The starting design is a 119-residue nanobody directed at thioredoxin from a Candidatus Saccharibacteria bacterium. All structures here are models, and every effect on binding is computed from them, not measured.

Target sequence: MKLVILYRPLSEHGSKTEEFMREYRRIYPESKIEVIEIDTREGMAMASLYDVVQYPAILALRTDGSVADIWQGDNFPLMQEVLATTRT

Starting design: QVKLQESGGGLVQPGGSLRLSCASSVPVSSLNAMGWYRQAPGKQRELVAGIRSDGSTVYADSVKGRFTISRDDAKNTVFLQMNSLTTEDTAVYYCNAILIPRYILNDYWGQGTQVTVSS

Predicted structure:
Amino acid sequence: MKLVILYRPLSEHGSKTEEFMREYRRIYPESKIEVIEIDTREGMAMASLYDVVQYPAILALRTDGSVADIWQGDNFPLMQEVLATTRT
Amino acid sequence: QVKLQESGGGLVQPGGSLRLSCASSVPVSSLNAMGWYRQAPGKQRELVAGIRSDGSTVYADSVKGRFTISRDDAKNTVFLQMNSLTTEDTAVYYCNAILIPRYILNDYWGQGTQVTVSS
Repeated sequence: MKLVILYRPLSEHGSKTEEFMREYRRIYPESKIEVIEIDTREGMAMASLYDVVQYPAILALRTDGSVADIWQGDNFPLMQEVLATTRT
Repeated sequence: QVKLQESGGGLVQPGGSLRLSCASSVPVSSLNAMGWYRQAPGKQRELVAGIRSDGSTVYADSVKGRFTISRDDAKNTVFLQMNSLTTEDTAVYYCNAILIPRYILNDYWGQGTQVTVSS
């Protein structure tokens, strides 16, 4: 299981995303987190592949690339929700 | 490792101006974004202004039209021009840089510079 995070740096919405990533990494320092800027070719391709239409977006992906869960927009998940999804 | 050094803070009267500088130990053009946050006593740190590698900018609503962020790639420095200051702008101002090599977010912070707006 890995998290992929699509966001825009130095934005009001981006600051909450950065705080979330820092806390998640602090709790699980060996976790796989990938951060992708939405305003890049890769960010746009990722958003298209997973039908992401709001930012920031947090994707919990299985090792085969299938989606375990998606959180997007202002409805930011609780840390416990993400942890319950990413446990193996 | 990116080192950031702020300068330009100080005491100023309401309506006055200050220019903050943030010198980077690496080319500012190599960073994904640089910006300024501020923290007033008893409050959470908030974004003031940011500039991204493509030159796009963002401002907090409370500073739009009064503050201007700019970047000088030759000097590896980001500036925050602060005009029409009010007592509500009193805070410690922190320079921030964001670097995302190979999907890994790294953020760097300066030590902060005090800005005090008082009669």

Residues are numbered sequentially along each chain, without an antibody numbering scheme. The nanobody sits across a target loop and the neighbouring strands. Binder residues A33, Y37, L47 and V58 gather around L10 of the loop, with binder R52 alongside. CDR3 lays I100, Y103 and L105 against the strand that carries target V35, and N32 of CDR1 reaches target E37. Binder Y37 also hydrogen-bonds to target S15, and binder D107 forms a salt bridge with target R22. Each design below is made from, and compared with, the best one so far, called the parent.

## Design 1: N32L

N32L puts leucine in place of the CDR1 asparagine that rests against target E37 and hydrogen-bonds to it. The edit is predicted to weaken binding, and the parent stays. The model gives no reliable placement for this binder. Leucine is close to asparagine in size but has no side-chain donor, so leaving a carboxylate beside a nonpolar group is a plausible cost.

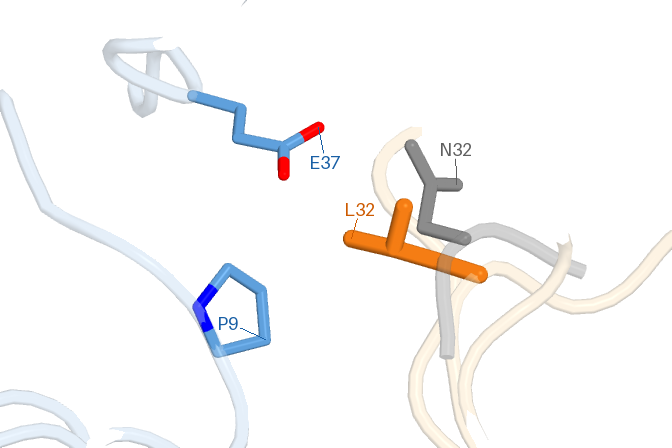
N32L near target P9 and E37, with the old side chain in gray, the new one in orange and target residues in blue. Dashes in these pictures mark polar contacts in a single prediction; some don't hold up in repeat predictions, and the text doesn't count them.

## Design 2: I100F

I100F brings an aromatic ring to CDR3, where isoleucine lies against target V35. Bearing this edit, the binder is predicted to bind less strongly, so I100 is retained. How the variant docks is uncertain. The space over the strand may suit a compact aliphatic group better than a broad, rigid ring.

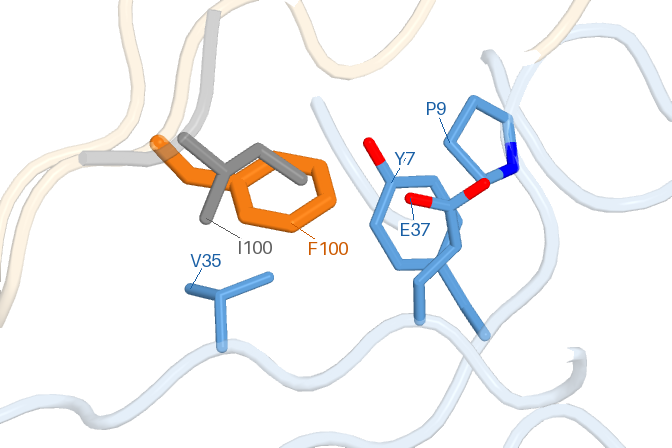
I100F with target Y7, P9, V35 and E37.

## Design 3: L105A

L105A shortens a CDR3 leucine that touches target Y7 and V35 while its backbone hydrogen-bonds to target R25. The edit is expected to lower affinity and is set aside. No dependable pose emerges. Alanine could still make the backbone bond, so the likelier loss is the nonpolar surface that leucine presents to the target.

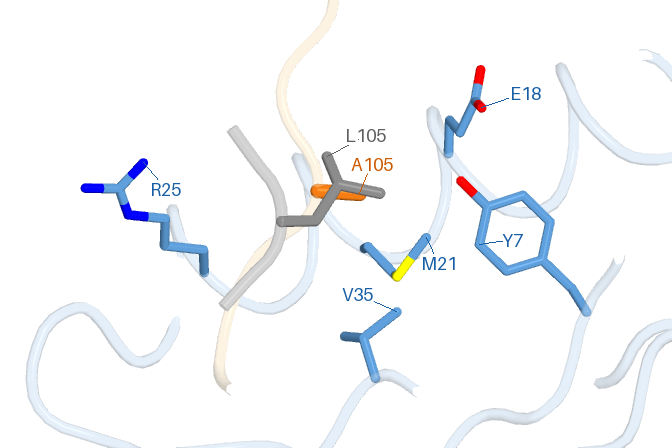
L105A with target Y7, E18, M21, R25 and V35.

## Design 4: G35F

G35F adds a large side chain at a CDR1 glycine that only grazes target L10. The edit leaves predicted binding about unchanged, and the parent stays. In the model, however, the binder docks differently, with F35 against target R26, I27 and P29. The similar outcome thus belongs to another arrangement and does not show that the original interface has room for the ring.

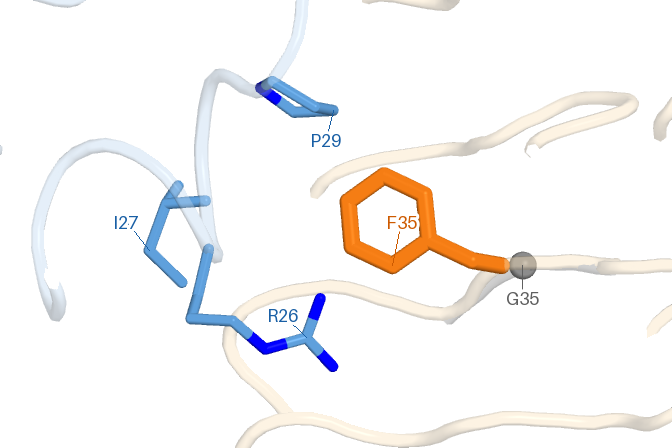
G35F with target R26, I27 and P29, the old binder laid onto the new pose.

## Design 5: I100K

I100K places a positive charge where the CDR3 isoleucine covers target V35. With this edit, the binder is predicted to bind much less strongly, and isoleucine is kept. The complex cannot be modelled with confidence. Although target E37 is nearby, the position appears to need nonpolar packing, and partly burying a lysine would strip water from its charge.

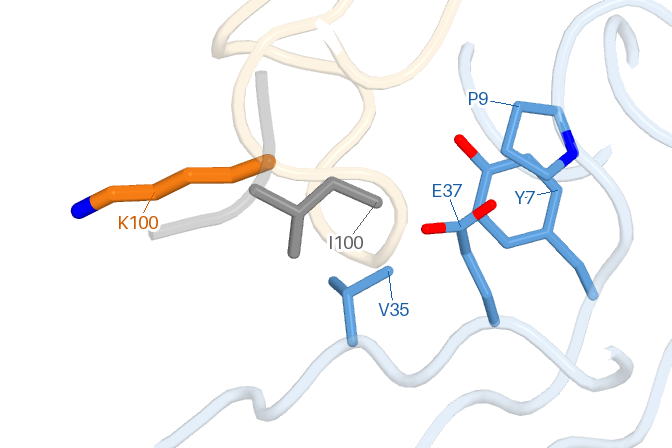
I100K with target Y7, P9, V35 and E37, the variant laid onto the parent's pose.

## Design 6: R52Y

R52Y replaces a CDR2 arginine that hydrogen-bonds to the backbone of target P9 and leans on target R8, another positive residue. The edit is expected to raise affinity, and this design becomes the parent. Y52 lies along target R8, P9 and L10 and hydrogen-bonds to the backbone of both P9 and L10. Tyrosine probably helps by removing charge repulsion while supplying a ring to cover the loop and a hydroxyl suited to its exposed main chain.

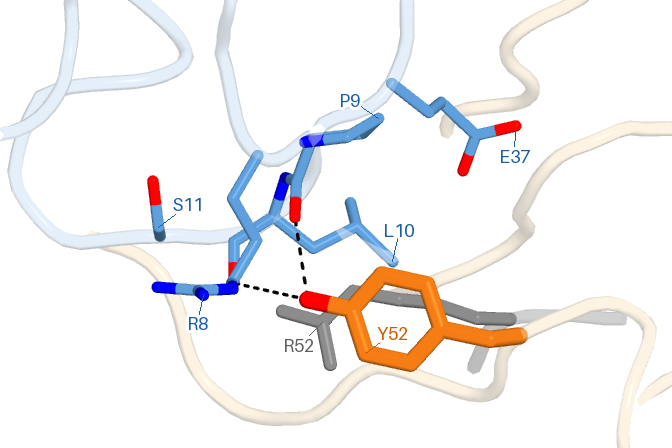
R52Y with target R8, P9, L10, S11 and E37.

## Design 7: I100P

I100P introduces proline at the CDR3 isoleucine, which in this parent contacts target V35 and E37. The edit greatly weakens predicted binding and is dropped. No trustworthy pose is obtained. Proline restricts the backbone and lacks an amide hydrogen, so it may distort CDR3 as well as give up the packing of isoleucine.

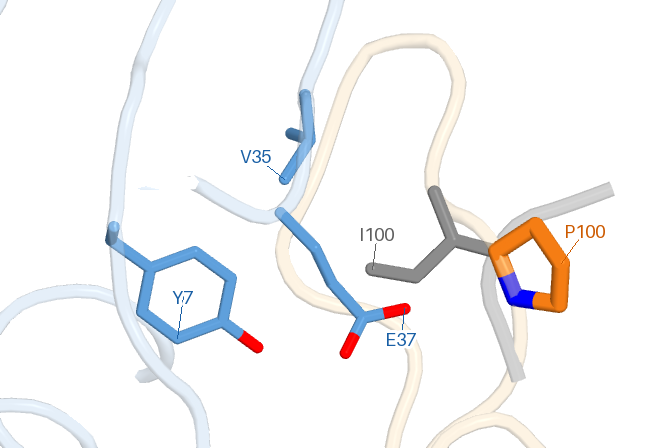
I100P with target Y7, V35 and E37, the variant laid onto the parent's pose.

## Design 8: L105V

L105V alters the CDR3 leucine that now rests on target E18, M21 and V35. Bearing valine, the binder is predicted to bind far less strongly, and leucine stays. The variant's position on the target is unresolved. Valine is hydrophobic too, but it is shorter and branches next to the backbone. Together with the alanine result, this suggests that the site depends on leucine's reach and shape.

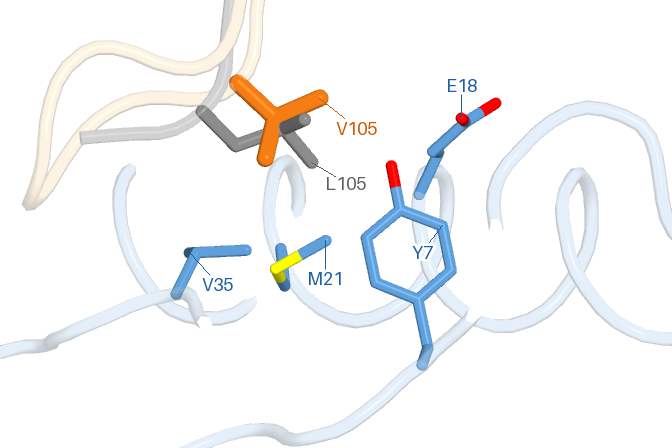
L105V with target Y7, E18, M21 and V35.

## Design 9: Y103R

Y103R changes a CDR3 tyrosine that contacts target E34, I36 and E42, hydrogen-bonds to E42, and pairs its backbone with that of target V35. The edit is expected to raise affinity and is carried forward with R52Y.

R103 keeps the backbone pairing and the contacts with target E34 and I36, and it forms salt bridges with E34 and E42. It also lies near the positive target K2, while binder D61 comes close to the negative target E12. Matching a long cation to the acidic patch apparently outweighs these like-charge encounters.

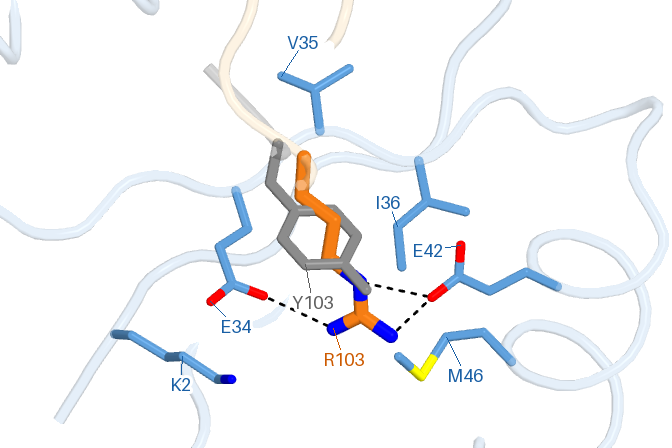
Y103R with target K2, E34, V35, I36, E42 and M46.

## Design 10: I104G

I104G removes a CDR3 side chain that makes only glancing contact with target I33. The edit sharply weakens modelled binding, and the parent stands. The binder adopts a different pose, in which G104 merely brushes target E12. The original contact seems too slight to explain the loss. Glycine may instead loosen the loop between binder R103 and L105, both of which engage the target strand.

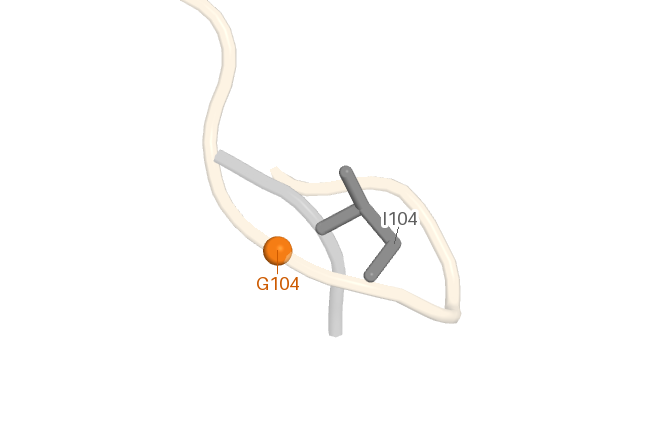
I104G, with the old binder laid onto the new pose and no target residue close enough to draw.

## Design 11: Y52V

Y52V puts a small branched residue in place of the CDR2 tyrosine that covers target R8, P9 and L10 and bonds to the loop's backbone. So edited, the binder is predicted to bind much less strongly, and Y52 is retained. V52 scarcely reaches target P9 and L10. Elsewhere, binder I98 trades target P9 for E18, binder L47 leaves target S11, and binder L105 regains target Y7 and its backbone bond to R25. Valine also avoids repulsion from target R8, so the value of tyrosine probably rests on its ring and hydrogen bonds as well as its neutrality.

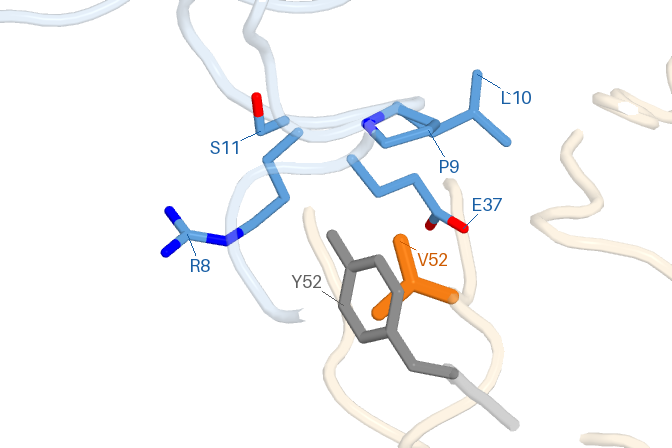
Y52V with target R8, P9, L10, S11 and E37.

## Design 12: N32Y

N32Y enlarges the CDR1 residue that touches and hydrogen-bonds to target E37. The edit is expected to lower affinity substantially and is not kept. Y32 makes both kinds of contact with E37 and also reaches target P9. However, binder I100 loses target E37, and binder R103 draws away from target I36 and K2. The bulky ring may unseat CDR3. Taken with N32L, this points to a side chain that is both small and polar.

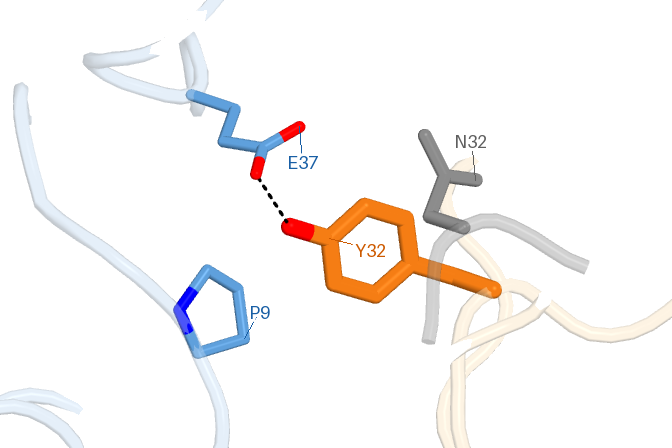
N32Y with target P9 and E37.

## Design 13: N96D

N96D introduces a negative charge at the base of CDR3, where asparagine is in marginal contact with target L10. The edit greatly weakens predicted binding, so N96 stays. The model settles on no clear pose, leaving no contacts to explain the result. One possibility is that a carboxylate is costly to shield from water beside the target's leucine.

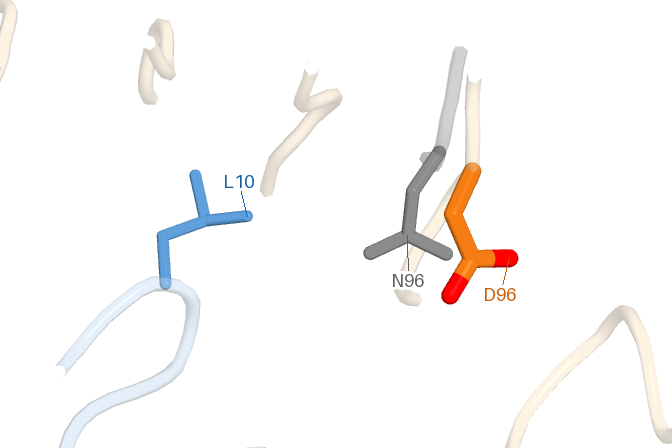
N96D with target L10.

## Design 14: L105M

L105M gives CDR3 a longer, more flexible side chain where the parent's leucine contacts target V35. Bearing methionine, the binder is predicted to bind less strongly, and the parent is unchanged. M105 touches target E18, M21 and V35, and its backbone hydrogen-bonds to target R25. Binder R45 also comes near the like-charged target R22. That repulsion, or the cost of ordering a flexible chain, may outweigh the wider contact.

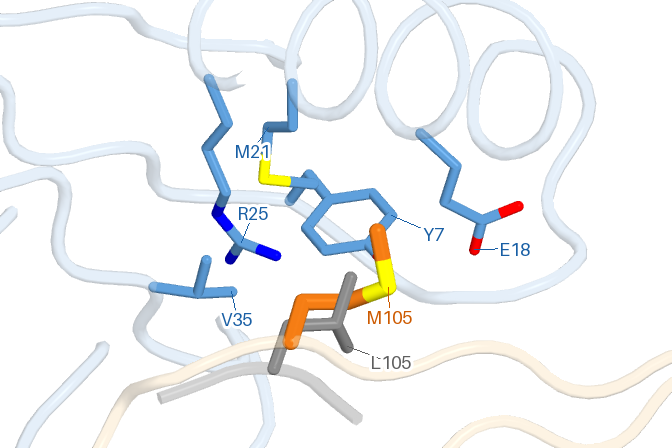
L105M with target Y7, E18, M21, R25 and V35.

## Design 15: I98Y

I98Y exchanges a CDR3 isoleucine that sits against target P9 for tyrosine. The edit is expected to raise affinity, and it joins R52Y and Y103R in the parent. Y98 contacts target P9, L10 and E18 and hydrogen-bonds to E18. Binder A33 loses its contact with target L10, binder L47 loses target S11, and binder D61 is no longer near target E12. The gain probably comes from a ring that covers the nonpolar part of the loop while its hydroxyl reaches an acid on the adjacent helix.

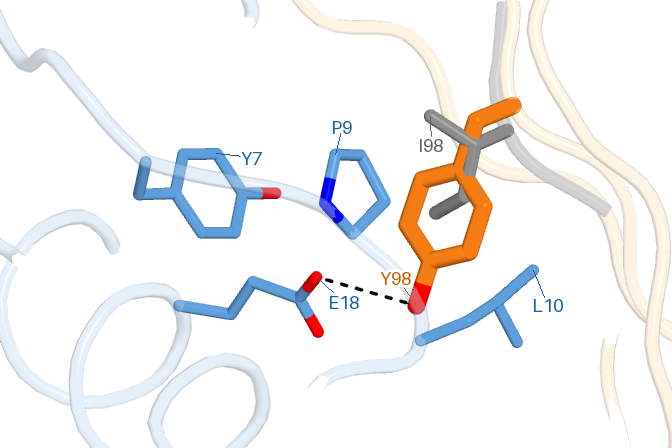
I98Y with target Y7, P9, L10 and E18.

## Design 16: L105F

L105F sets an aromatic ring where the CDR3 leucine meets target V35. The edit weakens computed binding, and leucine is retained. F105 spreads across target Y7, E18, M21 and V35, so the contacts alone do not account for the decline. As with methionine, touching more residues need not mean fitting better, and the ring may be awkward to accommodate between helix and strand.

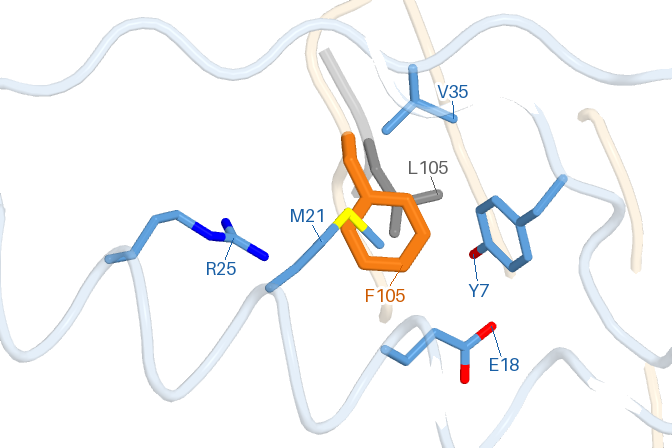
L105F with target Y7, E18, M21, R25 and V35.

## Design 17: N106D

N106D adds a charge at a CDR3 asparagine with no persistent contact with the target. With this edit, the binder is predicted to bind less strongly, and the parent stays. D106 makes no lasting contact either, so the cause is unclear. A change in loop conformation or longer-range repulsion from the target's glutamates could contribute.

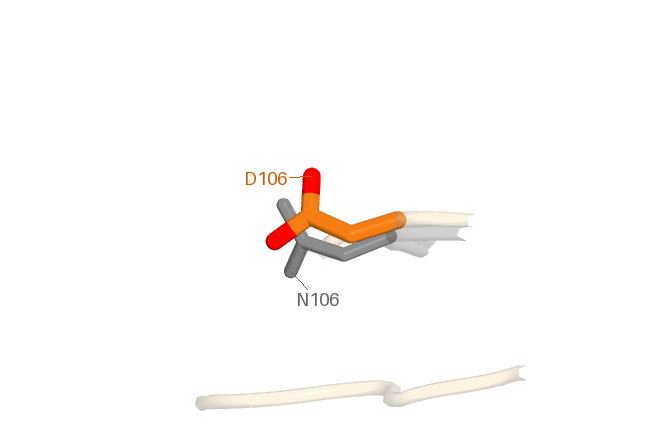
N106D, with no target residue close enough to draw.

## The resulting interface

The best design overall is design 15, which carries R52Y/I98Y/Y103R. It is predicted to bind far more strongly than the starting nanobody, and its interface is modelled with confidence.

Final design: QVKLQESGGGLVQPGGSLRLSCASSVPVSSLNAMGWYRQAPGKQRELVAGIYSDGSTVYADSVKGRFTISRDDAKNTVFLQMNSLTTEDTAVYYCNAYLIPRRILNDYWGQGTQVTVSS

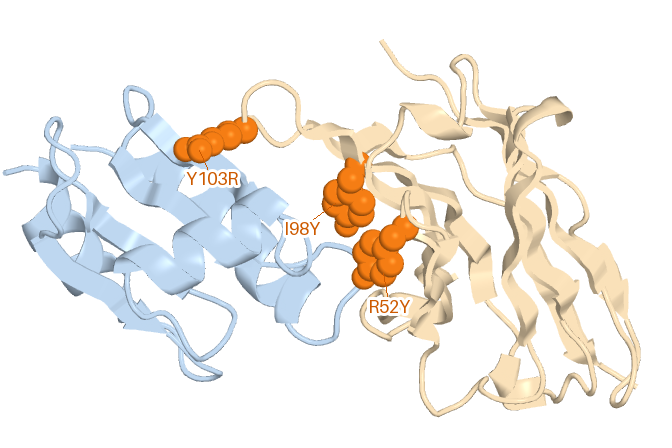
The whole final complex, with the target in pale blue, the binder in pale orange and the side chains that differ from the start as orange spheres.

The predictions favor a binder that encloses the target loop from R8 to L10 with side chains able both to pack and to hydrogen-bond. Tyrosine serves at binder position 52, where it bonds to the loop's backbone, and at 98, where it bonds to target E18. Binder Y37, L47 and V58 complete the nonpolar surroundings of target L10.

Along the target strand from E34 to E37, the models favor arginine at binder position 103, bridging target E34 and E42 while its backbone pairs with V35. They prefer medium-sized aliphatic residues over target V35, namely isoleucine at binder position 100 and leucine at 105, and the small, polar binder N32 beside target E37.

The same predictions argue against a positive or small side chain at binder position 52, a nonpolar or bulky one at 32, an aromatic ring, lysine or proline at 100, and either shrinking or enlarging L105. They also disfavor glycine at 104 and aspartate at 96 or 106, positions in CDR3 that appear to matter despite little or no direct contact with the target.